# Substitutions in a minibinder against flagellar assembly factor FliW

Target sequence: MEKQEVTLLKIKTLHFGEIEIENDKIFHFPDGLLGFENFNNFVLINHEETEPLRWLISIDDPTIGFPLINPWIVDIKYNPGKSIDLETEAAFVVITLGNKERVMTANMKAPLVLGVETREGRQIVMSSDKYSTKQPVIHTTSEEV

Starting binder sequence: MKYLTELFKKVLKAIEEAYESGKISEEEYKELIEKVEEKYEKIVEKYKDKNDYNDFLVEQDILSEELVKDFLKLQ

Folding the sequences together gives this model.
């Protein structure tokens, strides 16, 4: 198989400095995200210091980024049903970072869905009433010694 | 790899709870544990030397979903 040409993009992010992203790793969100409908191009990056979080960074405005987590880390019984094809799509939920006044929460009601082959993403709203937009995240792996 | 390790531990615990609650047989339990351990090992080996911005972040997360896939079928 012949090597496919890859163009590198340099993105100046708000929190991670300047990063280089291969242009074929960009995800297109035709409808954006809830509250950010005009932002359509994102990259998913890892930042070791904030694992297990992933970061979805807007190419359109790289100062905009969303911390994401695998929903099964929050709730192993999470069940998207037929809304997500787990064979071809990755599921993430948006984290609202905590502070001294508020605990970290995950939006389990409106997951993000990324297709690896299509490089398309969408945010869906779960029909079930059992999922919260502000599920508290109890981070057992952050146990202090 | 902390992401994968946390998910792996949660999946193993969920399979154990399904067995203890009688939802799966001992044979199914052993099969699921072995299957999950094999998937975890393959994912770790595939990505052990990749950097934080590598090409495989989303692919890695899809493979991580395979760790939960068989558990989801029990529901």
């Amino acid at each position: 198989m012949e090597k496919q040409e890859v163009t590198l993009l340099k993105i100046k992010t708000l929190h991670f400095g300047e990063i280089e992203i291969e242009n074929d790793k960009i995800f297109h969100f035709p409808d954006g995200l809830l509250g950010f409908e005009n932002f359509n191009n994102f990259v998913l990056i890892n930042h070791e210091e904030t694992e297990p979080l992933r970061w979805l960074i807007s190419i359109d405005d790289p100062t905009i980024g969303f911390p994401l987590i695998n929903p099964w880390i929050v709730d192993i019984k999470y069940n998207p049903g037929k809304s997500i094809d787990l064979e071809t799509e990755a599921a993430f939920v948006v984290i609202t970072l905590g502070n001294k006044e508020r605990v970290m929460t995950a939006n389990m009601k409106a997951p993000l869905v990324l297709g690896v082959e299509t490089r398309e993403g969408r945010q869906i709203v779960m029909s079930s009433d059992k999922y919260s937009t502000k599920q508290p995240v109890i981070h057992t792996t952050s146990e202090e010694v | 790899m902390k992401y994968l390790t946390e998910l792996f531990k949660k999946v193993l615990k969920a399979i154990e709870e399904a067995y203890e609650s009688g939802k799966i047989s001992e044979e199914e339990y052993k099969e699921l544990i072995e299957k999950v351990e094999e998937k975890y090992e393959k994912i770790v080996e595939k990505y052990k030397d990749k950097n934080d911005y590598n090409d495989f972040l989303v692919e890695q997360d899809i493979l991580s979903e395979e760790l939960v896939k068989d558990f989801l079928k029990l529901q």

The target was FliW, or possibly one domain of it, from an unclassified member of the Ignavibacteriota. The site spanned strand residues such as Leu44, Ile45, Arg54 and Glu89 to Phe92, helical residues Lys25, Trp72 and Ile73, and loop residues including Asn46, Ile76, Glu87 and Val116. The starting binder, a helical protein of 75 residues, had no reliably placed pose on the target.

All structures and outcomes here were computed, and none was measured. Each candidate was built on the best design so far, called the baseline, and replaced it only if predicted to be better.

## Y3S, Y53W and V68N

Relative to the baseline, Y3S, Y53W and V68N together gave a poorer predicted binder. They removed an aromatic ring from an N-terminal loop, enlarged one in helix 3 and made another helix 3 position polar. Neither design docked convincingly, so contacts could not explain the decline.

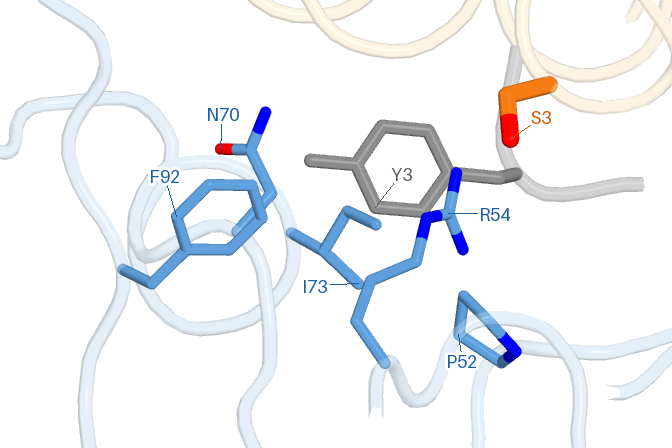
Y3S is shown near target Pro52, Arg54 and Ile73, with the old side chain gray, the new one orange and target residues blue. Only one of the repeated predictions is pictured each time, with dashes for its possible hydrogen bonds; the description keeps to bonds found in a majority of the models.

## Y53G

When Y53G was applied, predicted binding went down. The placement remained uncertain. Glycine removes the side chain and tends to destabilize helices, either of which might have mattered in helix 3.

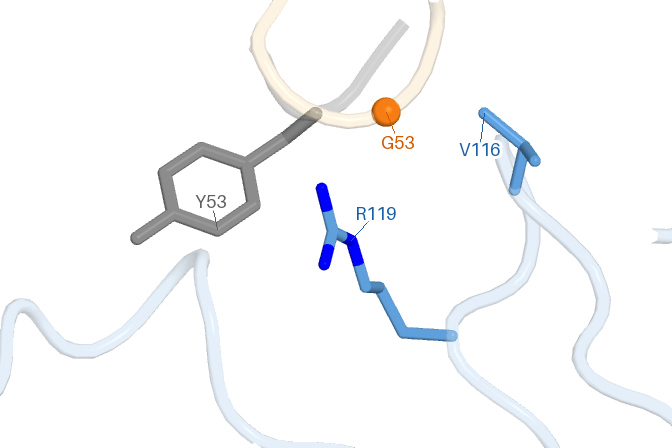
Y53G is shown with target Val116 and Arg119, the old binder overlaid on the new pose.

## Y3R, L7R and L72I

With Y3R, L7R and L72I, the modelled binder appeared to hold the target less tightly. The candidate added positive charges in the N-terminal loop and helix 1, and a β-branched residue in helix 3. No dependable pose emerged to distinguish their effects.

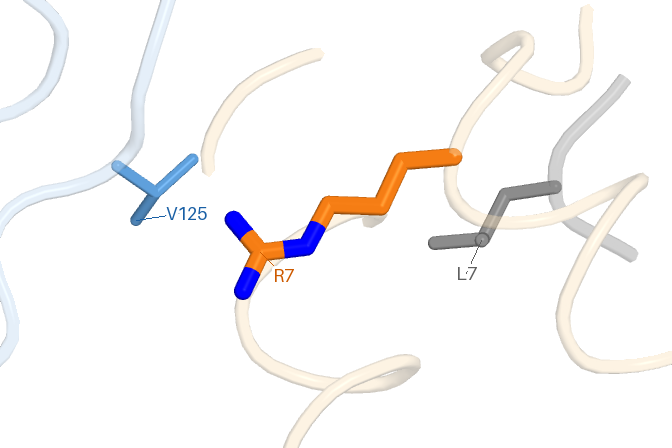
L7R is shown with target Val125, the old binder overlaid on the new pose.

## L7A and D55N

As a variant of the baseline, the candidate with L7A and D55N was predicted to bind about equally well. Shortening a helix 1 side chain and neutralizing a helix 3 acid left the pose unresolved, so the tie said little about either position. The starting sequence remained the baseline.

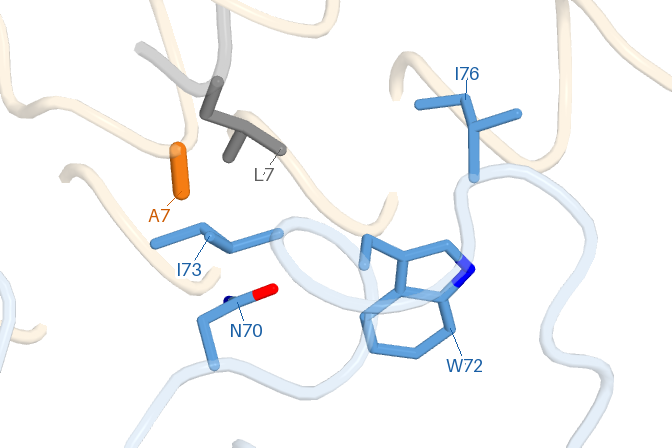
L7A is shown with target Asn70, Trp72, Ile73 and Ile76.

## L72N

L72N moved predicted binding upward. The binder now adopted a well-defined pose, in which its Asn72, late in helix 3, hydrogen-bonded to the backbone of target Ile76. An amide can pair with exposed backbone where a leucine side chain cannot, and this may have helped fix the helix in place. L72N was carried forward.

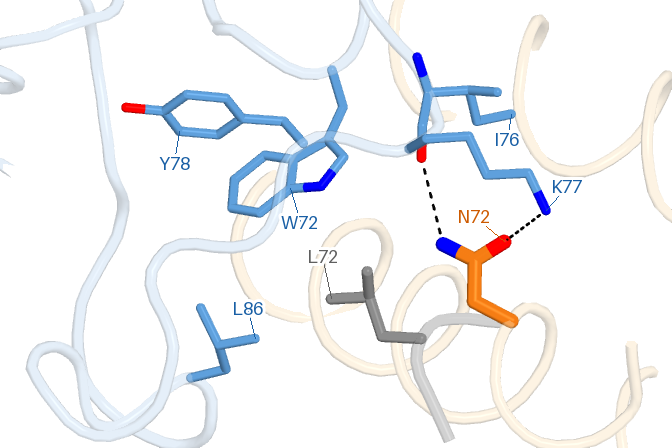
L72N is shown with target Trp72, Ile76, Lys77 and Leu86.

## Y53T

Y53T made the design a much poorer predicted binder than the new baseline. Binder Tyr53 had rested against target Asn46, and with threonine the pose became uncertain. Glycine had also fared badly here, so a small residue of low helix propensity may have been a poor fit for the start of helix 3.

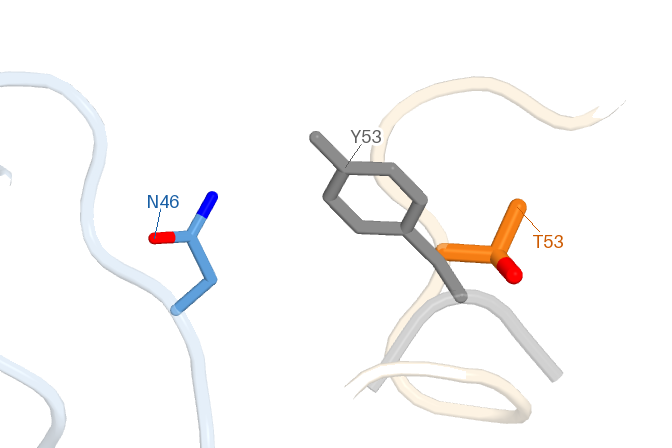
Y53T is shown with target Asn46.

## N54H

When N54H was introduced, predicted binding fell sharply. Binder Asn54 in helix 3 had hydrogen-bonded to the backbone of target Leu44 and Asn46 while touching Ile45. The candidate had no reliable placement, possibly because the larger histidine ring could not reproduce the amide's geometry against that backbone.

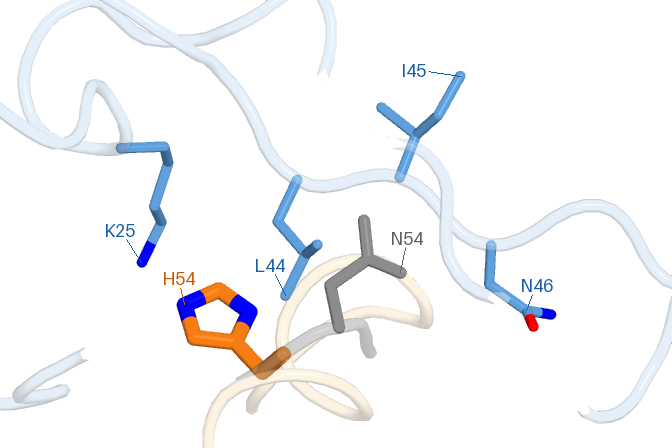
N54H is shown with target Leu44, Ile45 and Asn46, the variant overlaid on the earlier pose.

## N72M

With N72M, the binder appeared in the model to bind less tightly, and its pose was no longer well defined. Methionine, like the original leucine, lacks the amide that had engaged the backbone of target Ile76. This supported the inference that the position needed hydrogen bonding more than hydrophobic bulk.

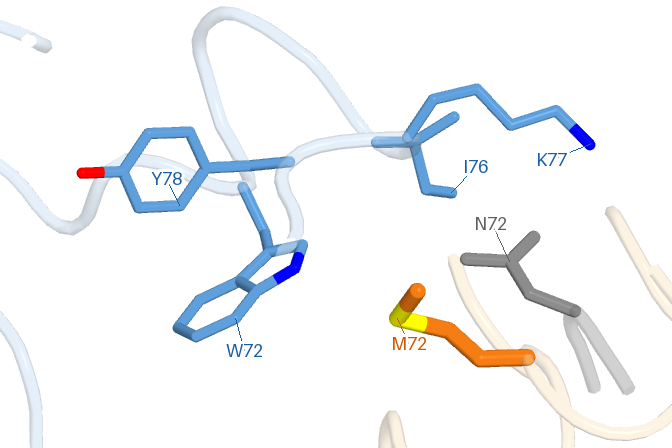
N72M is shown with target Trp72, Ile76 and Lys77, the variant overlaid on the earlier pose.

## L57D

The L57D variant was predicted to be a far weaker binder. Binder Leu57 in helix 3 had packed against target Asn46 and Arg54, and the candidate failed to dock convincingly. Although aspartate could in principle pair with arginine, the nonpolar surface and shape of leucine seem to have mattered more.

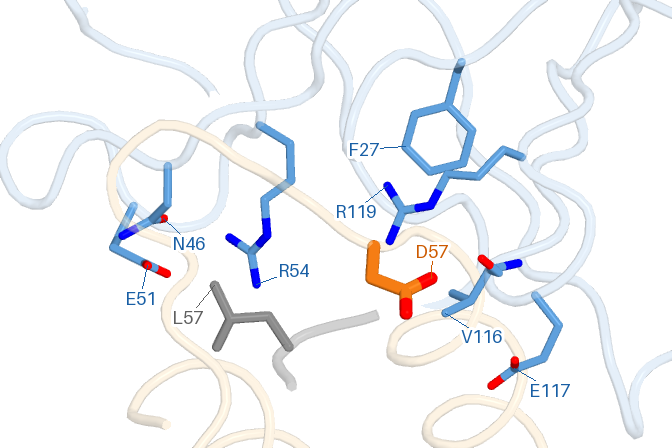
L57D is shown with target Asn46, Glu51 and Arg54, the variant overlaid on the earlier pose.

## K46I, V68L and K69R

K46I, V68L and K69R together sent predicted binding steeply downward. Binder Lys46 in helix 2 had formed a salt bridge with target Glu117, which isoleucine cannot do. In helix 3, Val68 and Lys69 had lain against target Trp72 and Leu86, respectively, and both were enlarged. The pose was lost, but the cause could not be assigned to one substitution.

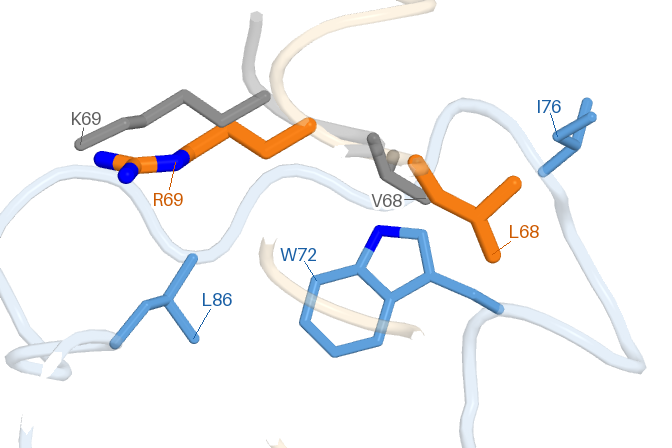
V68L and K69R are shown with target Trp72, Ile76 and Leu86.

## D55E, L57Y and Q75R

Relative to the baseline, D55E, L57Y and Q75R produced a much poorer predicted binder. Binder Asp55 had formed salt bridges with target Lys25 and Arg119 and touched Val116; glutamate kept the charge but extended its reach. Tyrosine added bulk where binder Leu57 had met target Asn46 and Arg54, while the terminal Gln75 had only grazed target Lys77. No clear pose remained, and poor fit at position 55 or 57 was a plausible but untested cause.

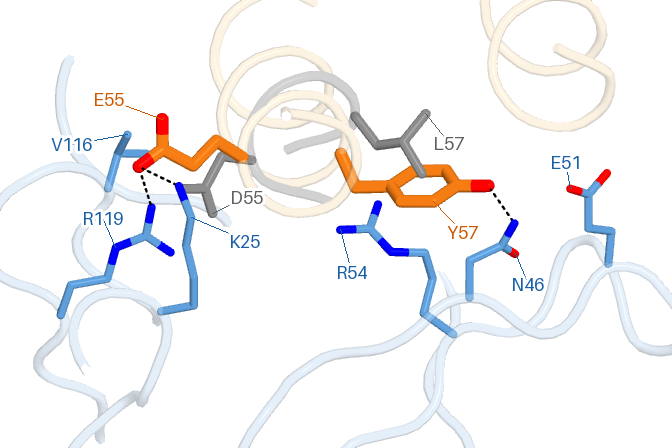
L57Y and D55E are shown with target Lys25, Asn46, Arg54 and Arg119.

## D52S

When D52S was applied, predicted binding rose. Binder Asp52, in the loop before helix 3, had formed a salt bridge with target Lys25 but also lay near the like-charged Glu22. Serine gave up both interactions and only brushed Lys25. Binder Tyr53 and Glu66 also lost their packing on target Asn46 and Leu86, respectively. Relief of repulsion may have helped in this background, though the contacts did not clearly explain the gain. D52S joined L72N in the baseline.

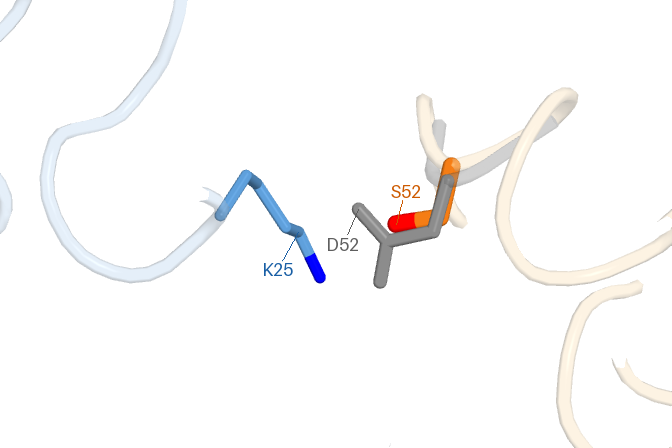
D52S is shown with target Lys25.

## E66K

With E66K, the binder was predicted to bind far less tightly. Binder Glu66 in helix 3 had packed against target Glu87 despite their shared charge. Reversing that charge looked chemically favorable, yet the candidate had no dependable pose. The baseline's contacts did not account for this result.

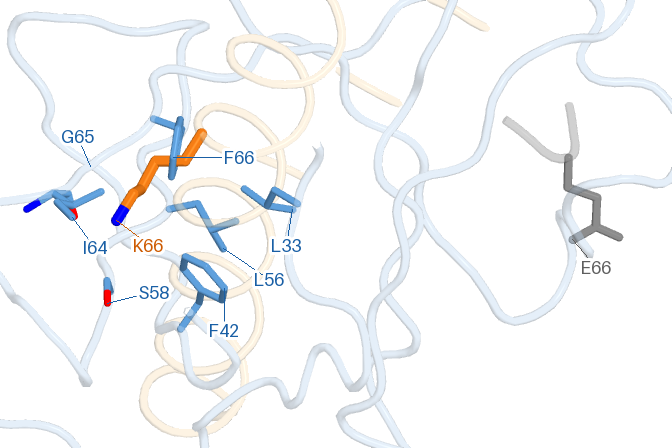
E66K is shown with target Leu33, Phe42, Leu56 and Phe66, the variant overlaid on the earlier pose.

## L57F and V58L

The variant carrying L57F and V58L was a much weaker binder by prediction. Binder Leu57 had packed on target Asn46 and Arg54, and binder Val58 on target Val116. Both replacements were hydrophobic but larger, and the pose became uncertain. Crowding at the center of helix 3 was a possible cause, although neither substitution was tested alone.

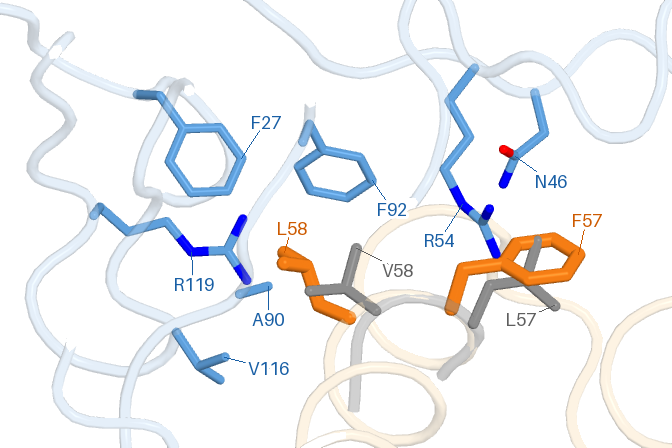
V58L and L57F are shown with target Asn46, Arg54, Phe92 and Val116.

## E59Q, I62R and E65Q

E59Q, I62R and E65Q, all in helix 3, lowered predicted binding greatly and left no settled pose. Binder Glu59 had been near the like-charged target Glu117, and Ile62 had packed along target Glu87 to Ala90. Binder Glu65 had hydrogen-bonded to target Asn70 and the Ala91 backbone while contacting Trp72, Leu86 and Ala90. Any benefit from neutralizing Glu59 may have been outweighed by placing a long charged chain at position 62 or altering the hydrogen-bond acceptor at 65.

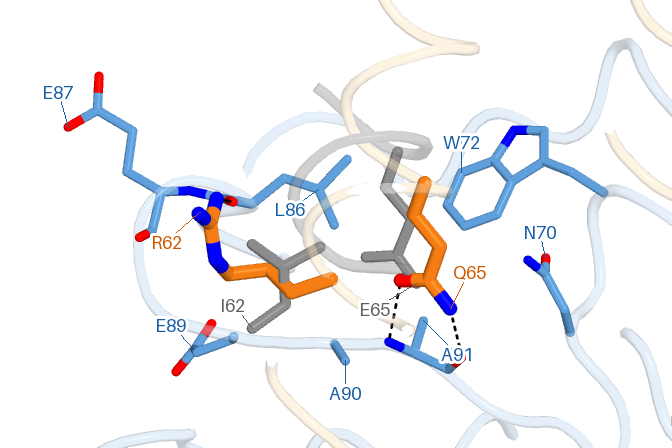
I62R and E65Q are shown with target Asn70, Trp72, Glu89, Ala90 and Ala91.

## L4P, K10I and E66K

Together, L4P, K10I and E66K made a far better predicted binder than the baseline. Binder position 4, in the N-terminal loop, had no persistent target contact before or after. In helix 1, Ile10 packed on target Ile73 as Lys10 had, but offered a wholly nonpolar partner. Binder Lys66 kept the packing on target Glu87 and replaced repulsion with a salt bridge. New packing also appeared between binder Glu6 and target Ile73, binder Asp55 and target Lys25, and binder Val68 and target Ile76.

Because E66K alone had fared so poorly, the gain evidently required at least one of the other substitutions, and the salt bridge alone could not explain it. All three were carried forward.

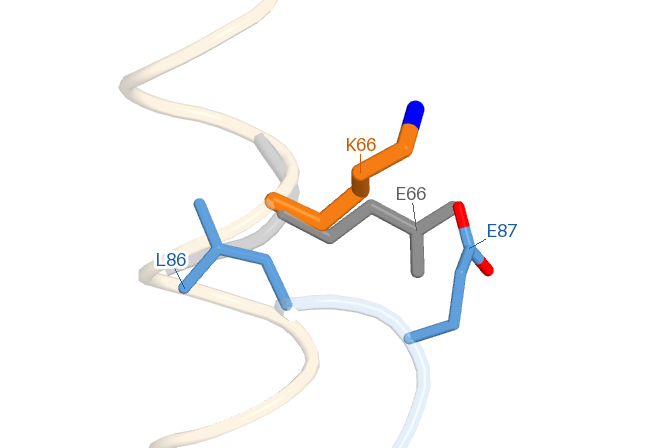
E66K is shown with target Leu86 and Glu87.

## T5N and S52D

When T5N and S52D were applied, predicted binding went up. Binder Asn5, in the N-terminal loop, made only the marginal contact with target Arg54 that threonine had made. The restored binder Asp52 packed on target Lys25 and regained its salt bridge, again near Glu22, while binder Glu6 lost contact with target Ile73.

Removing this same aspartate had helped earlier. Its balance of attraction and repulsion may therefore have depended on the background, or T5N may have supplied the gain. Both substitutions entered the baseline.

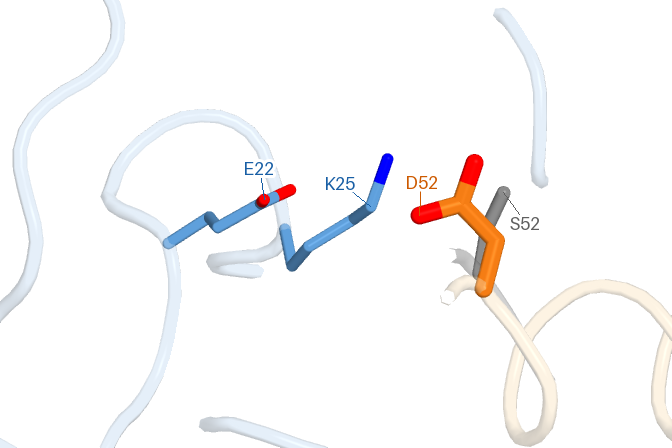
S52D is shown with target Glu22 and Lys25.

## D61L and V68I

With D61L and V68I, the modelled binder appeared to hold the target much less tightly and lost its defined pose. In helix 3, Asp61 had formed a salt bridge with target Arg54, and Val68 had packed on target Trp72 and Ile76. Losing the charge pair seemed the more drastic change, but crowding by isoleucine could not be excluded.

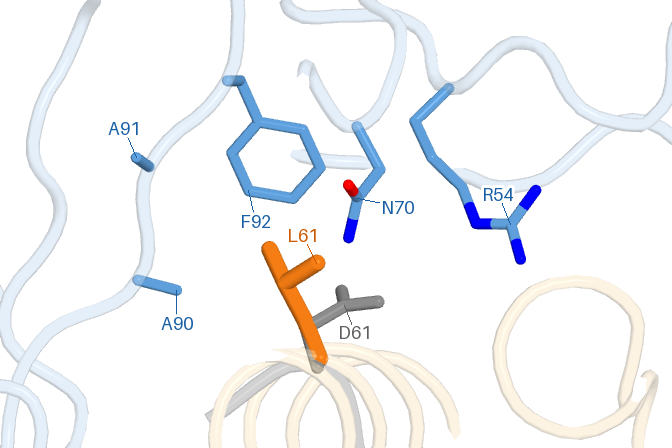
D61L is shown with target Arg54, Asn70, Ala90 and Phe92.

## N54L

As a variant of the baseline, N54L was a weaker predicted binder, although it stayed docked. Binder Leu54 packed on target Leu44 as well as Ile45, but lacked the hydrogen bond from Asn54 to the target Asn46 backbone. Binder Asp61 gained packing on target Phe92, while binder Asp52 lost its packing on target Lys25. As with histidine, the result suggested that a compact amide suited this stretch of backbone best.

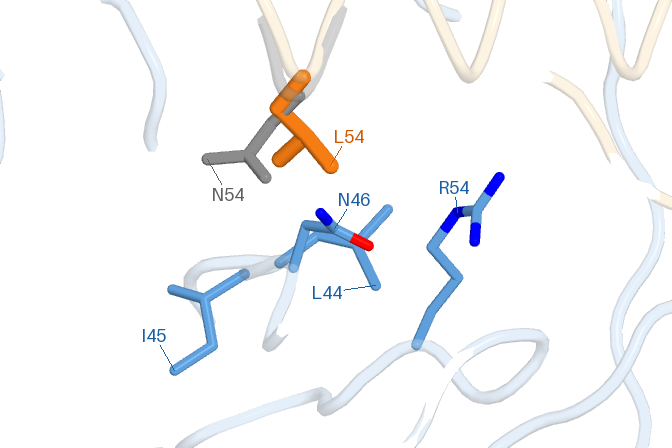
N54L is shown with target Leu44, Ile45, Asn46 and Arg54.

## The resulting design

The best design was the baseline established by T5N and S52D. It differed from the start by L4P, T5N, K10I, E66K and L72N, had a confidently modelled interface, and was predicted to bind far better.

Final binder sequence: MKYPNELFKIVLKAIEEAYESGKISEEEYKELIEKVEEKYEKIVEKYKDKNDYNDFLVEQDILSEKLVKDFNKLQ

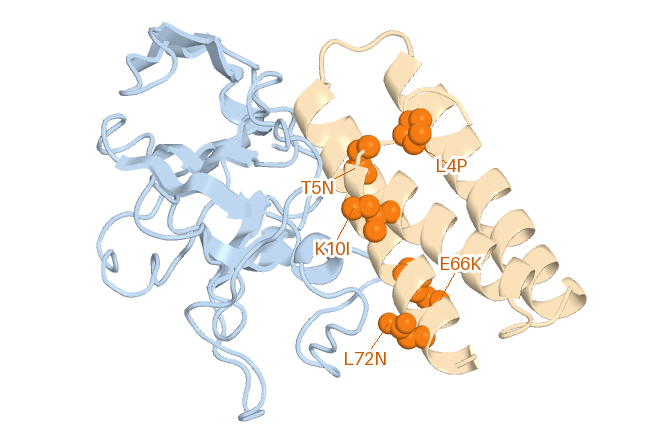
The final complex is shown with the target pale blue, the binder pale orange and side chains that differ from the start as orange spheres.

## What the predictions favored

Binder helix 3 carried most of the interface. The predictions favored asparagine at binder positions 54 and 72, where it reached the target backbone at Asn46 and Ile76. Between them, modest aliphatic side chains provided packing: Leu57 on target Asn46 and Arg54, Val58 on Val116, Ile62 on Thr88 to Ala90, and Val68 on Trp72 and Ile76. From helix 1, binder Leu7 and Ile10 covered target Ile73, with Leu7 also meeting Asn70 and Trp72.

The favored design also placed binder Asp55 against target Lys25 and Arg119, Asp61 against target Arg54, Glu65 against target Asn70 and the Ala91 backbone, and Lys46 against target Glu117. Evidence for these residues came only from combined substitutions. Binder positions 52 and 66 had no context-free preference: Asp52 faced both charges, and Lys66 was favored only alongside L4P and K10I, with just its packing on target Glu87 persisting in the final model.

The predictions argued against hydrophobic replacements for either backbone-binding asparagine, histidine at binder position 54, aspartate at 57, and glycine or threonine at 53. Candidates that enlarged binder residues 57, 58, 62 or 68 also fared much worse, though always with other substitutions present.